Substitutions in an 81-residue minibinder against a bacterial DUF6966 domain-containing protein

The target is a DUF6966 domain-containing protein from Bacteria, and the sequence used may be one domain of it.

Target sequence: MKYDQQLEELISLLLQSSENHWANYFTEALYLYNSGEKNKSYKKVLGAYGGMGSFNDIGLNFITNEEVERVLEIKKWLYSYSKKHKKNIFGF

Starting binder, the first template: SEEEILEPIFLKIFERAARRYKLTDEKAKERYLEAFLELLREKLKEFAKKPGKEGAVKLLNEFILEINKAAREERRRIEAQ

Modelled complex:
């Protein structure tokens, strides 16, 4: 399972749901990853969960129940992957 | 440059969306390719007018939206057969 592929799918589903703020947020993470700044991408993704209850509270409108389940699956996968691969230069 | 970063990303997204929507029909593939080439040209022209990271991210967002719409439309045509 590829990190950038999961981000692309998440972004597409968020755009379908009219969640433009979060779609742009994760598009920045995708851009960072593909430009070679992988650690910054992982930190960007994790930032959506730790201090950003709004991503955990978003409504997923205009997509099917299967697509909602896919979003939730990707959320879980991206968190685990990013946490495992993030490097802390200054601790924490 | 941002342009050198974007072009490979656009191609990758194009190929992945085709796989995601199982575009197996030859006519569907042809229409999808035409849509991609037109969209690619449009987005690269728009980028040339407003280069920079913020512009690149905006165009990447728009490309993801539009190419997946094109793939879904071709998927619907396949299913209507």
């Amino acid at each position: 399972m590829k990190y950038d592929q999961q981000l692309e799918e998440l972004i597409s589903l968020l755009l379908q749901s009219s969640e433009n703020h979060w779609a742009n947020y994760f598009t920045e993470a995708l851009y960072l990853y593909n430009s070679g700044e992988k650690n910054k991408s992982y930190k960007k993704v994790l930032g959506a969960y730790g201090g950003m209850g709004s991503f955990n509270d978003i409504g997923l409108n205009f997509i099917t129940n299967e697509e909602v389940e896919r979003v939730l699956e990707i959320k879980k996968w991206l968190y685990s992957y990013s946490k495992k691969h993030k490097k802390n230069i200054f601790g924490f | 440059s941002e342009e050198e970063i974007l072009e490979p990303i656009f191609l990758k997204i194009f190929e992945r969306a085709a796989r995601r929507y199982k575009l197996t029909d030859e006519k569907a593939k042809e229409r999808y390719l035409e849509a991609f080439l037109e969209l690619l040209r449009e987005k690269l022209k728009e980028f040339a007018k407003k280069p920079g990271k913020e512009g690149a991210v905006k165009l990447l967002n728009e490309f993801i939206l539009e190419i997946n719409k094109a793939a879904r439309e071709e998927r619907r045509r396949i299913e209507a057969q």

Nobody has made or tested any of these binders: the structures and the effects on binding described below are all computed.

The first candidate carried three substitutions on binder helix 3: Ala56 to Leu, Ile64 to Met and Arg72 to Glu. Ala56 had touched target Tyr31, Ile64 had sat against target Ile11, Ser12 and Leu15, and Arg72 had hydrogen-bonded to target Gln16. Predicted affinity was far lower, and the template stayed as it was. The model settled on no reliable placement, so there are no new contacts to read and no way to tell which substitution mattered most.

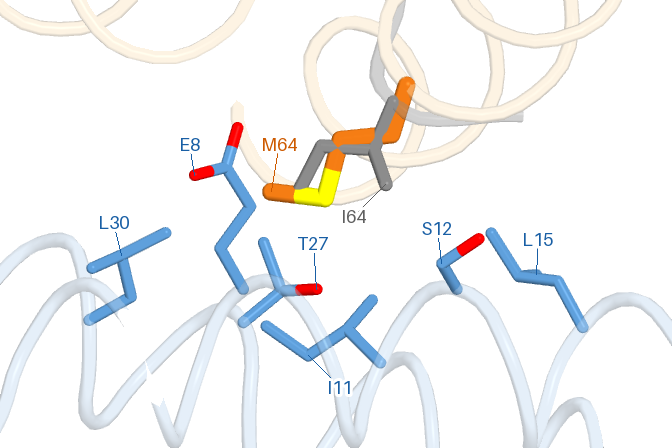
Ile64 to Met in the binder (old gray, new orange), with target Glu8, Ile11, Ser12, Leu15, Thr27 and Leu30 in blue. The close-ups each come from a single predicted structure, whose polar contacts are dashed; the discussion ignores those that don't recur across predictions.

Next came Ile5 to Leu on helix 1 with Leu60 to Ala on helix 3. Ile5 had touched target Tyr31 and Ser35; Leu60 had covered Thr27, Leu30 and Tyr31. The pair was predicted to be severely damaging, and the template was kept. Again the pose was unreliable. Ala60 is much smaller than Leu and probably leaves part of that greasy patch uncovered, though the share due to Leu5 is unknown.

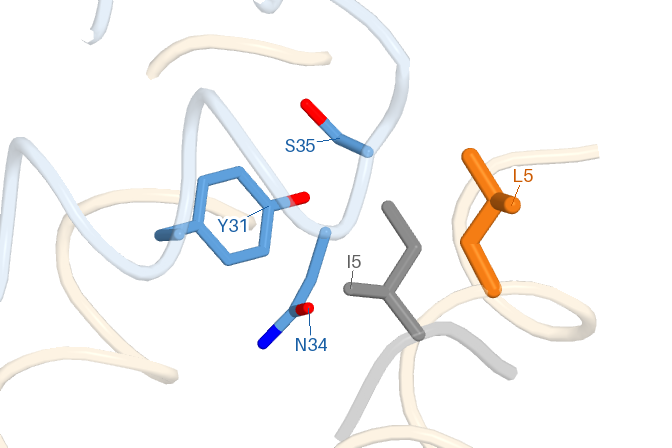
Ile5 to Leu in the binder, with target Tyr31, Asn34 and Ser35.

Another candidate changed three helix 1 residues: Ile5 to Tyr, Ile13 to Thr and Arg16 to His. Ile13 had rested on target Glu8, while Arg16 had formed salt bridges with target Asp4 and Glu8 and also touched Gln5, despite lying near the like-charged Lys2. Predicted affinity was lower, so the template did not change. Tyr5 kept Ser35 but lost Tyr31. Thr13 and His16 each hydrogen-bonded to Glu8, and elsewhere Arg20 gained a salt bridge with target Glu9. Those gains perhaps did not make up for the two salt bridges lost with Arg16.

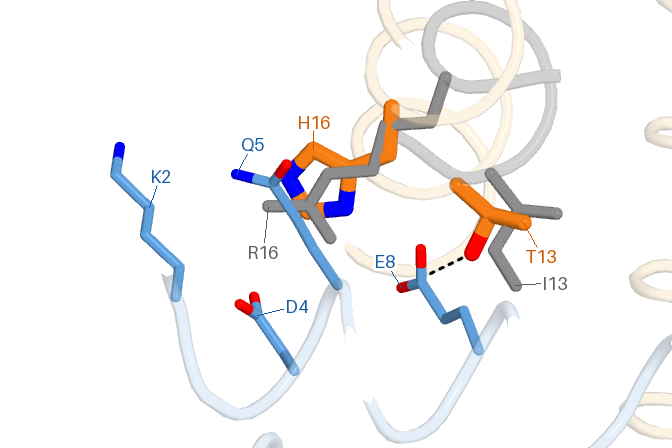
Arg16 to His and Ile13 to Thr in the binder, with target Lys2, Asp4, Gln5 and Glu8.

Glu2 to Met and Arg16 to Lys followed, both on helix 1. Glu2 had made only marginal contact with target Tyr31; Arg16 had the acidic partners just described. Together they were predicted to diminish binding greatly, and the template stood. No trustworthy pose emerged. Lysine keeps the positive charge, so charge alone does not explain the result, and Met2 may have contributed.

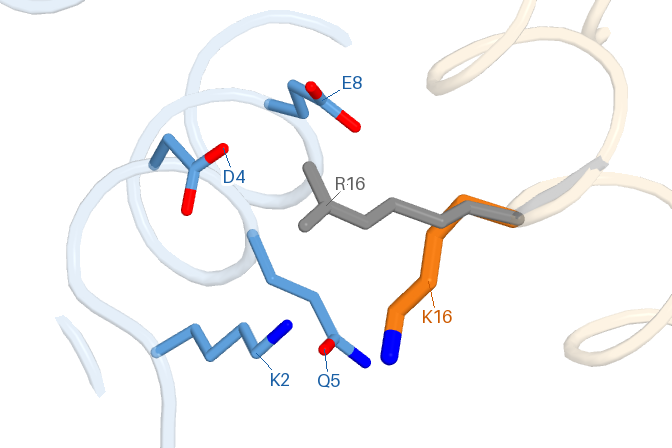
Arg16 to Lys, with the variant laid onto the earlier design's pose, beside target Lys2, Asp4, Gln5 and Glu8.

The following candidate combined Ile5 to Val, Lys12 to Arg and Leu60 to Asn. Lys12, on helix 1, had formed a salt bridge with target Asp4; the other two residues had met the target around Tyr31. Predicted affinity dropped sharply, leaving the template unchanged. The pose could not be trusted. A plausible contributor is the polar Asn60 against Leu30 and Tyr31, but the three changes cannot be separated.

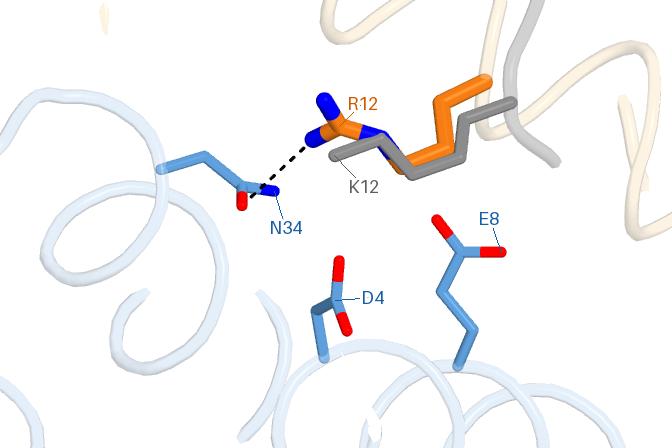
Lys12 to Arg in the binder, with target Asp4, Glu8 and Asn34.

Ile9 to Ser was a single substitution on helix 1, where Ile9 had lain against target Asn34. It was predicted to be advantageous, and Ser9 was carried into the template. Ser9 hydrogen-bonded to Asn34, and nearby Ile5 now touched Asn34 too. A small polar side chain probably suits the polar Asn34 better than isoleucine does.

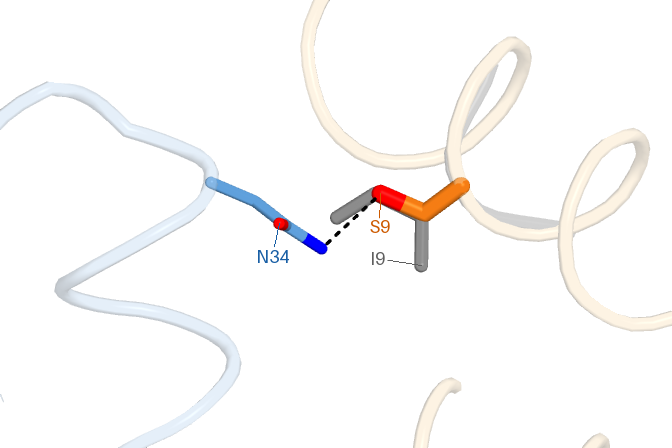
Ile9 to Ser in the binder, with target Asn34.

Val57 to Ala, also alone, changed a helix 3 residue that had touched target Thr27, Glu28 and Tyr31. This one was predicted to be highly damaging, so Val57 stayed. The model no longer placed the binder reliably. Alanine is smaller, and the likely cost is lost contact area at a spot where three target residues meet one side chain.

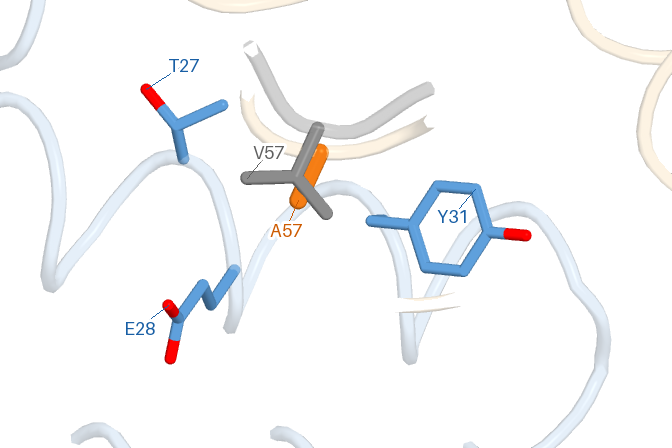
Val57 to Ala in the binder, with target Thr27, Glu28 and Tyr31.

A triple candidate then brought Arg16 to Lys together with Lys53 to Gln and Leu60 to Phe on helix 3. Lys53 had lain against target Tyr31, and Leu60 against Thr27, Leu30 and Tyr31. The prediction was much weaker binding, and the template was retained. With no dependable pose, the contacts explain nothing here. Phe60 is bulkier than leucine and may not have fitted, but that is only one possibility among three.

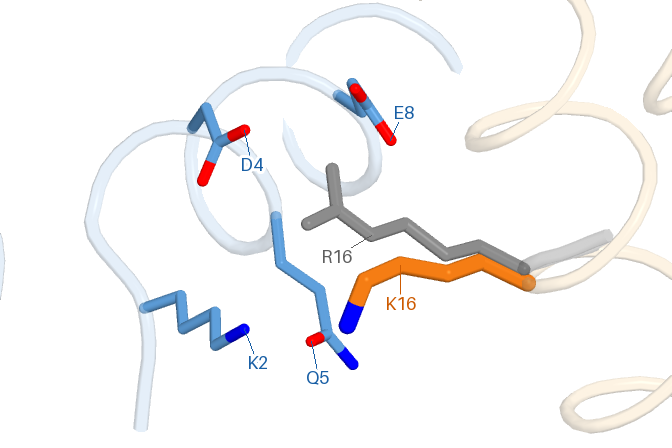
Arg16 to Lys, with the variant laid onto the earlier design's pose, beside target Lys2, Asp4, Gln5 and Glu8.

Arg72 to Tyr stood alone near the end of helix 3, where Arg72 had hydrogen-bonded to target Gln16 and rested on it. Predicted affinity was lower, though not drastically, and Arg72 stayed. Tyr72 made no lasting contact with the target, so the likely cost is the lost interaction with Gln16.

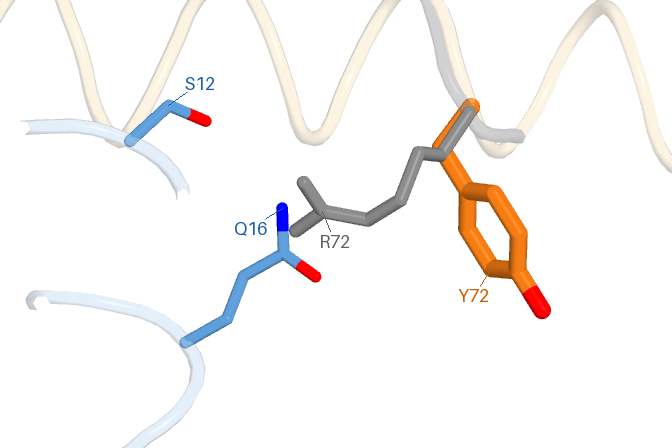
Arg72 to Tyr in the binder, with target Ser12 and Gln16.

Arg16 to Tyr was paired with Leu65 to Lys, the latter on helix 3 where Leu65 had touched target Leu15. The pair was predicted to be strongly damaging and was not kept. The pose was unreliable. Tyr16 lacks the positive charge that had faced Asp4 and Glu8, and Lys65 sets a charge near a greasy leucine; either could be to blame.

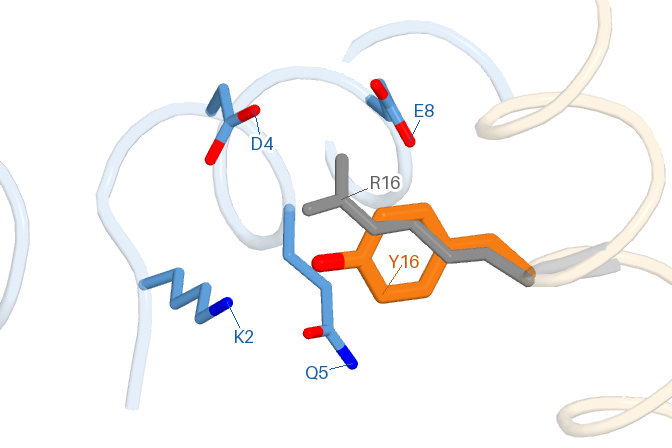
Arg16 to Tyr, with the variant laid onto the earlier design's pose, beside target Lys2, Asp4, Gln5 and Glu8.

Leu65 to Glu tested that helix 3 position by itself. Predicted affinity was far lower, and Leu65 remained. No reliable placement was found. A charged side chain is probably a poor partner for target Leu15.

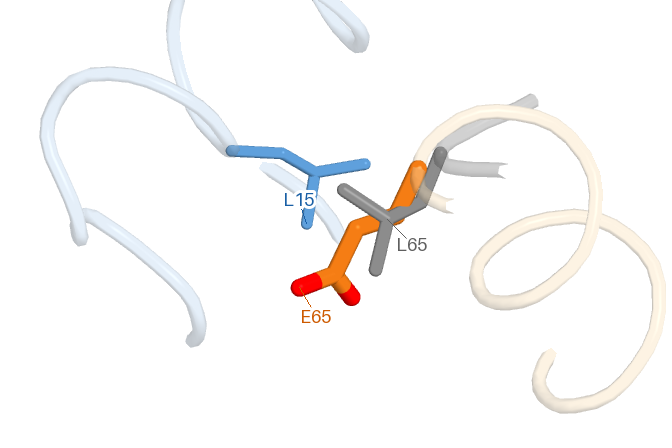
Leu65 to Glu in the binder, with target Leu15.

Three substitutions on three helices came next: Ile5 to Val, Lys27 to Ala and Asn68 to Thr. Ile5 was touching target Tyr31, Asn34 and Ser35, Lys27 on helix 2 had no lasting target contact, and Asn68 on helix 3 only grazed Ser12. The set was predicted to boost binding, and all three entered the template. Val5 held the same three target residues, Ala27 still touched nothing, and Thr68 now rested on Ser12 and Gln16. Arg72 also gained a salt bridge with target Glu67. The closer fit of Thr68 may have helped, but the credit cannot be divided.

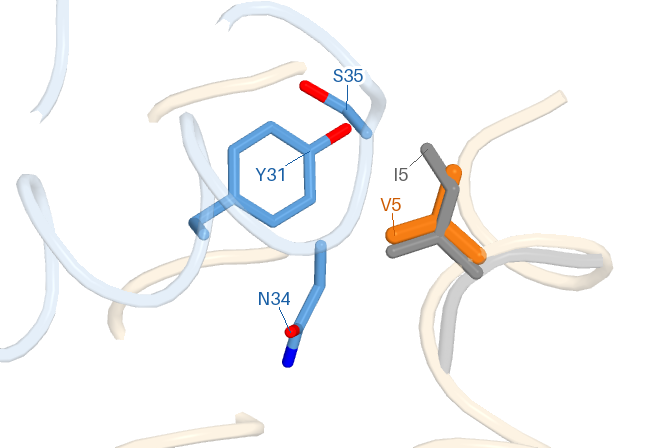
Ile5 to Val in the binder, with target Tyr31, Asn34 and Ser35.

Ser9 to Leu returned to helix 1, where Ser9 was hydrogen-bonded to target Asn34. It was predicted to be tolerated, with affinity about unchanged, and the template kept Ser9. Leu9 lost the hydrogen bond but touched both Leu30 and Asn34. Contact with greasy Leu30, which Ile9 had not made, may have offset the loss.

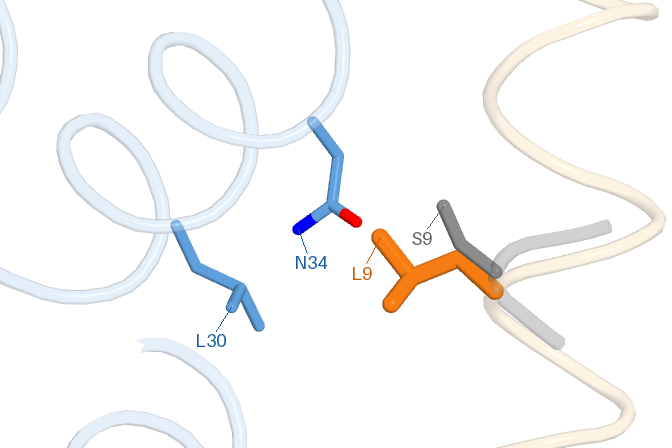
Ser9 to Leu in the binder, with target Leu30 and Asn34.

Another triple joined Glu2 to Asn and Arg16 to Ser on helix 1 with Asn61 to Gln on helix 3. Asn61 had hydrogen-bonded to target Thr27. Binding was predicted to be much weaker, and none of the three was kept. Asn2 gained a hydrogen bond to Tyr31, and Gln61 reached Leu15, Ala23, Asn24 and Thr27, yet Ser16 only grazed Gln5 and Glu8, and Arg20 lost its salt bridge with Glu9. The missing positive charge at position 16 is the likeliest cost.

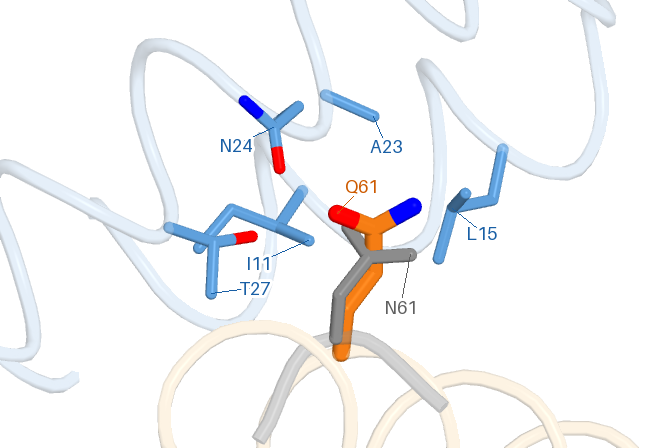
Asn61 to Gln in the binder, with target Ile11, Leu15, Ala23, Asn24 and Thr27.

Val5 to Ile, Leu6 to Thr and Lys12 to Arg all fell on helix 1. Val5 and Leu6 were both touching target Tyr31, and Lys12 was paired with Asp4. The outcome was a large predicted loss, and the template was unchanged. The pose was not reliable, and the contacts do not show why: Ile5 had served in earlier templates, and arginine keeps lysine's charge.

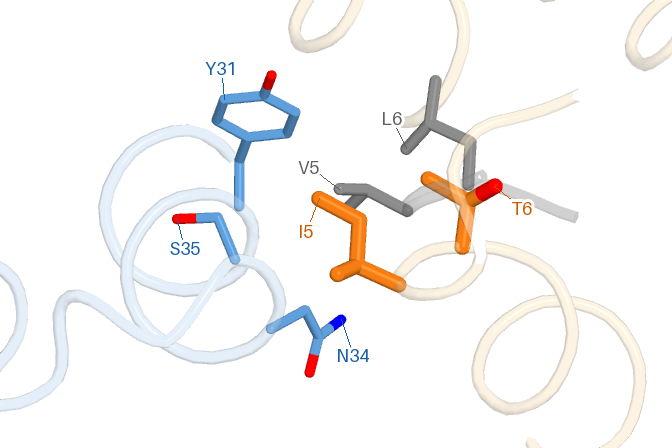
Val5 to Ile and Leu6 to Thr in the binder, with target Tyr31, Asn34 and Ser35.

Lys58 to Gln and Asn61 to Leu were both on helix 3. Lys58 had no lasting target contact, and Asn61 held its hydrogen bond to Thr27. Predicted affinity was higher, and both substitutions joined the template. Gln58 only grazed Asn24, while Leu61 lay against Leu15, Ala23, Asn24 and Thr27. Leucine probably suits the greasy Leu15 and Ala23 better than a polar side chain, though the two changes were not separated.

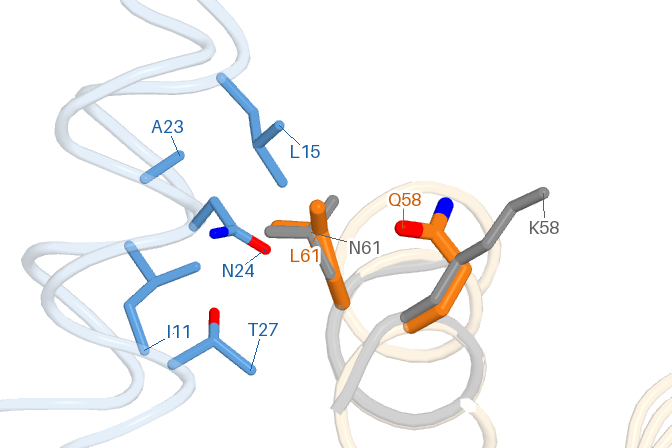
Asn61 to Leu and Lys58 to Gln in the binder, with target Ile11, Leu15, Ala23, Asn24 and Thr27.

Ile64 to Leu and Arg72 to His came together on helix 3. Ile64 was touching target Ile11 and Ser12, and Arg72 was on Gln16. They were predicted to be very damaging, and the template held. The binder was modelled in a different pose, with Leu64 on target Phe55 and His72 near Asn65, Glu66 and Glu69. Since the whole placement moved, the old and new contacts cannot be compared one for one.

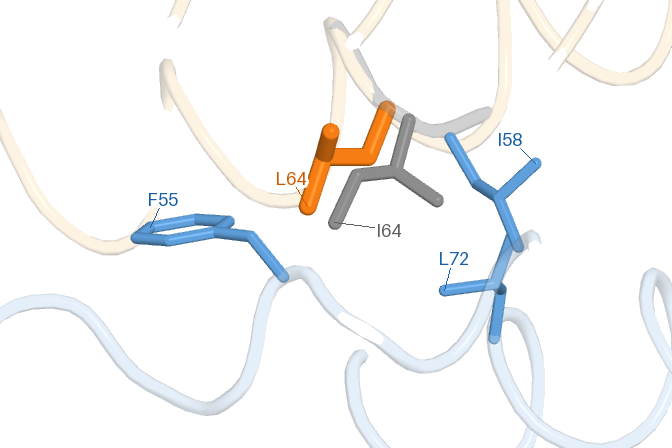
Ile64 to Leu, with the old binder laid onto the new pose, beside target Phe55, Ile58 and Leu72.

Val5 to Leu was tried with Arg72 to Leu. Val5 was touching Tyr31, Asn34 and Ser35, and Arg72 was hydrogen-bonded to Gln16. Predicted affinity fell heavily, so both old residues stayed. Leu5 had no lasting contact, and Leu72 still touched Gln16 but without the hydrogen bond. Ser9, Lys12 and Ile13 also lost their contacts with Asn34, Asp4 and Glu8, which suggests that helix 1 as a whole sat less well.

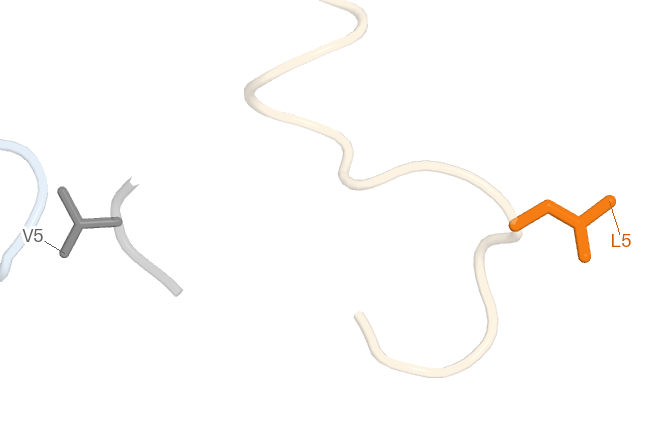
Val5 to Leu in the binder, with the old binder laid onto the new pose and no target residue close enough to be drawn.

Leu60 to Ala was then made alone on helix 3, removing the side chain that covered Thr27, Leu30 and Tyr31. It was predicted to diminish binding greatly, and Leu60 was kept. No dependable pose was found. The smaller alanine probably cannot fill the space leucine occupied.

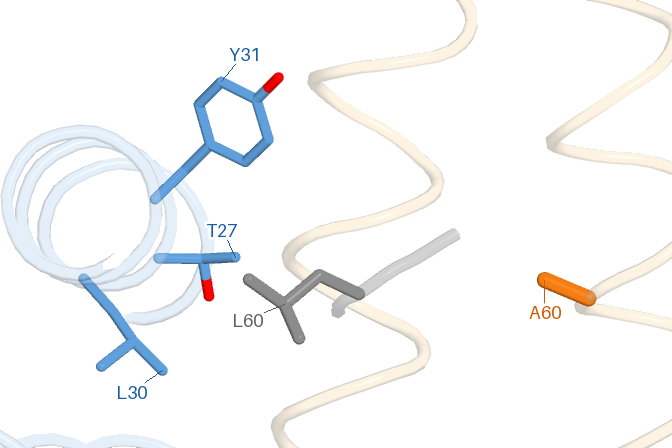
Leu60 to Ala, with the variant laid onto the earlier design's pose, beside target Thr27, Leu30 and Tyr31.

The best design overall is therefore the template holding Val5, Ser9, Ala27, Gln58, Leu61 and Thr68. Its predicted affinity is far higher than that of the starting binder.

Final binder sequence: SEEEVLEPSFLKIFERAARRYKLTDEAAKERYLEAFLELLREKLKEFAKKPGKEGAVQLLLEFILEITKAAREERRRIEAQ

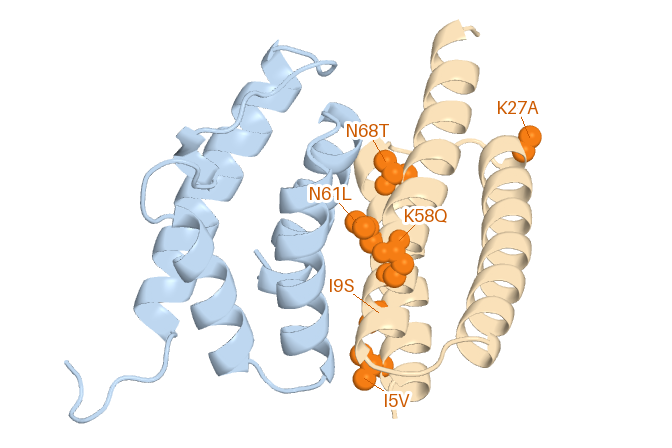
The whole final complex, target pale blue and binder pale orange, with the side chains that differ from the start as orange spheres.

What the predictions favor is a greasy helix 3 facing target Leu15, Thr27, Leu30 and Tyr31, flanked by a helix 1 that answers the target's acidic residues. On helix 3, Val57, Leu60 and Leu65 have the firmest support, because Ala57, Ala60 and Glu65 were each strongly damaging alone; avoid trimming the first two or putting a charge at 65. Leucine at 61 looks favorable, and isoleucine at 64 is best left alone, but both rest on combined substitutions. Arg72 should stay: tyrosine alone lowered predicted affinity, and glutamate, histidine and leucine did worse in company. On helix 1, position 16 seems to want arginine facing Asp4 and Glu8, since lysine, histidine, tyrosine and serine all came with losses, though never alone. Lys12 pairs with Asp4, and arginine there appeared only in losing combinations. Position 9 takes serine or leucine about equally well, both apparently ahead of isoleucine. At position 5, valine sits in the best design, while leucine and tyrosine appeared only in weaker combinations.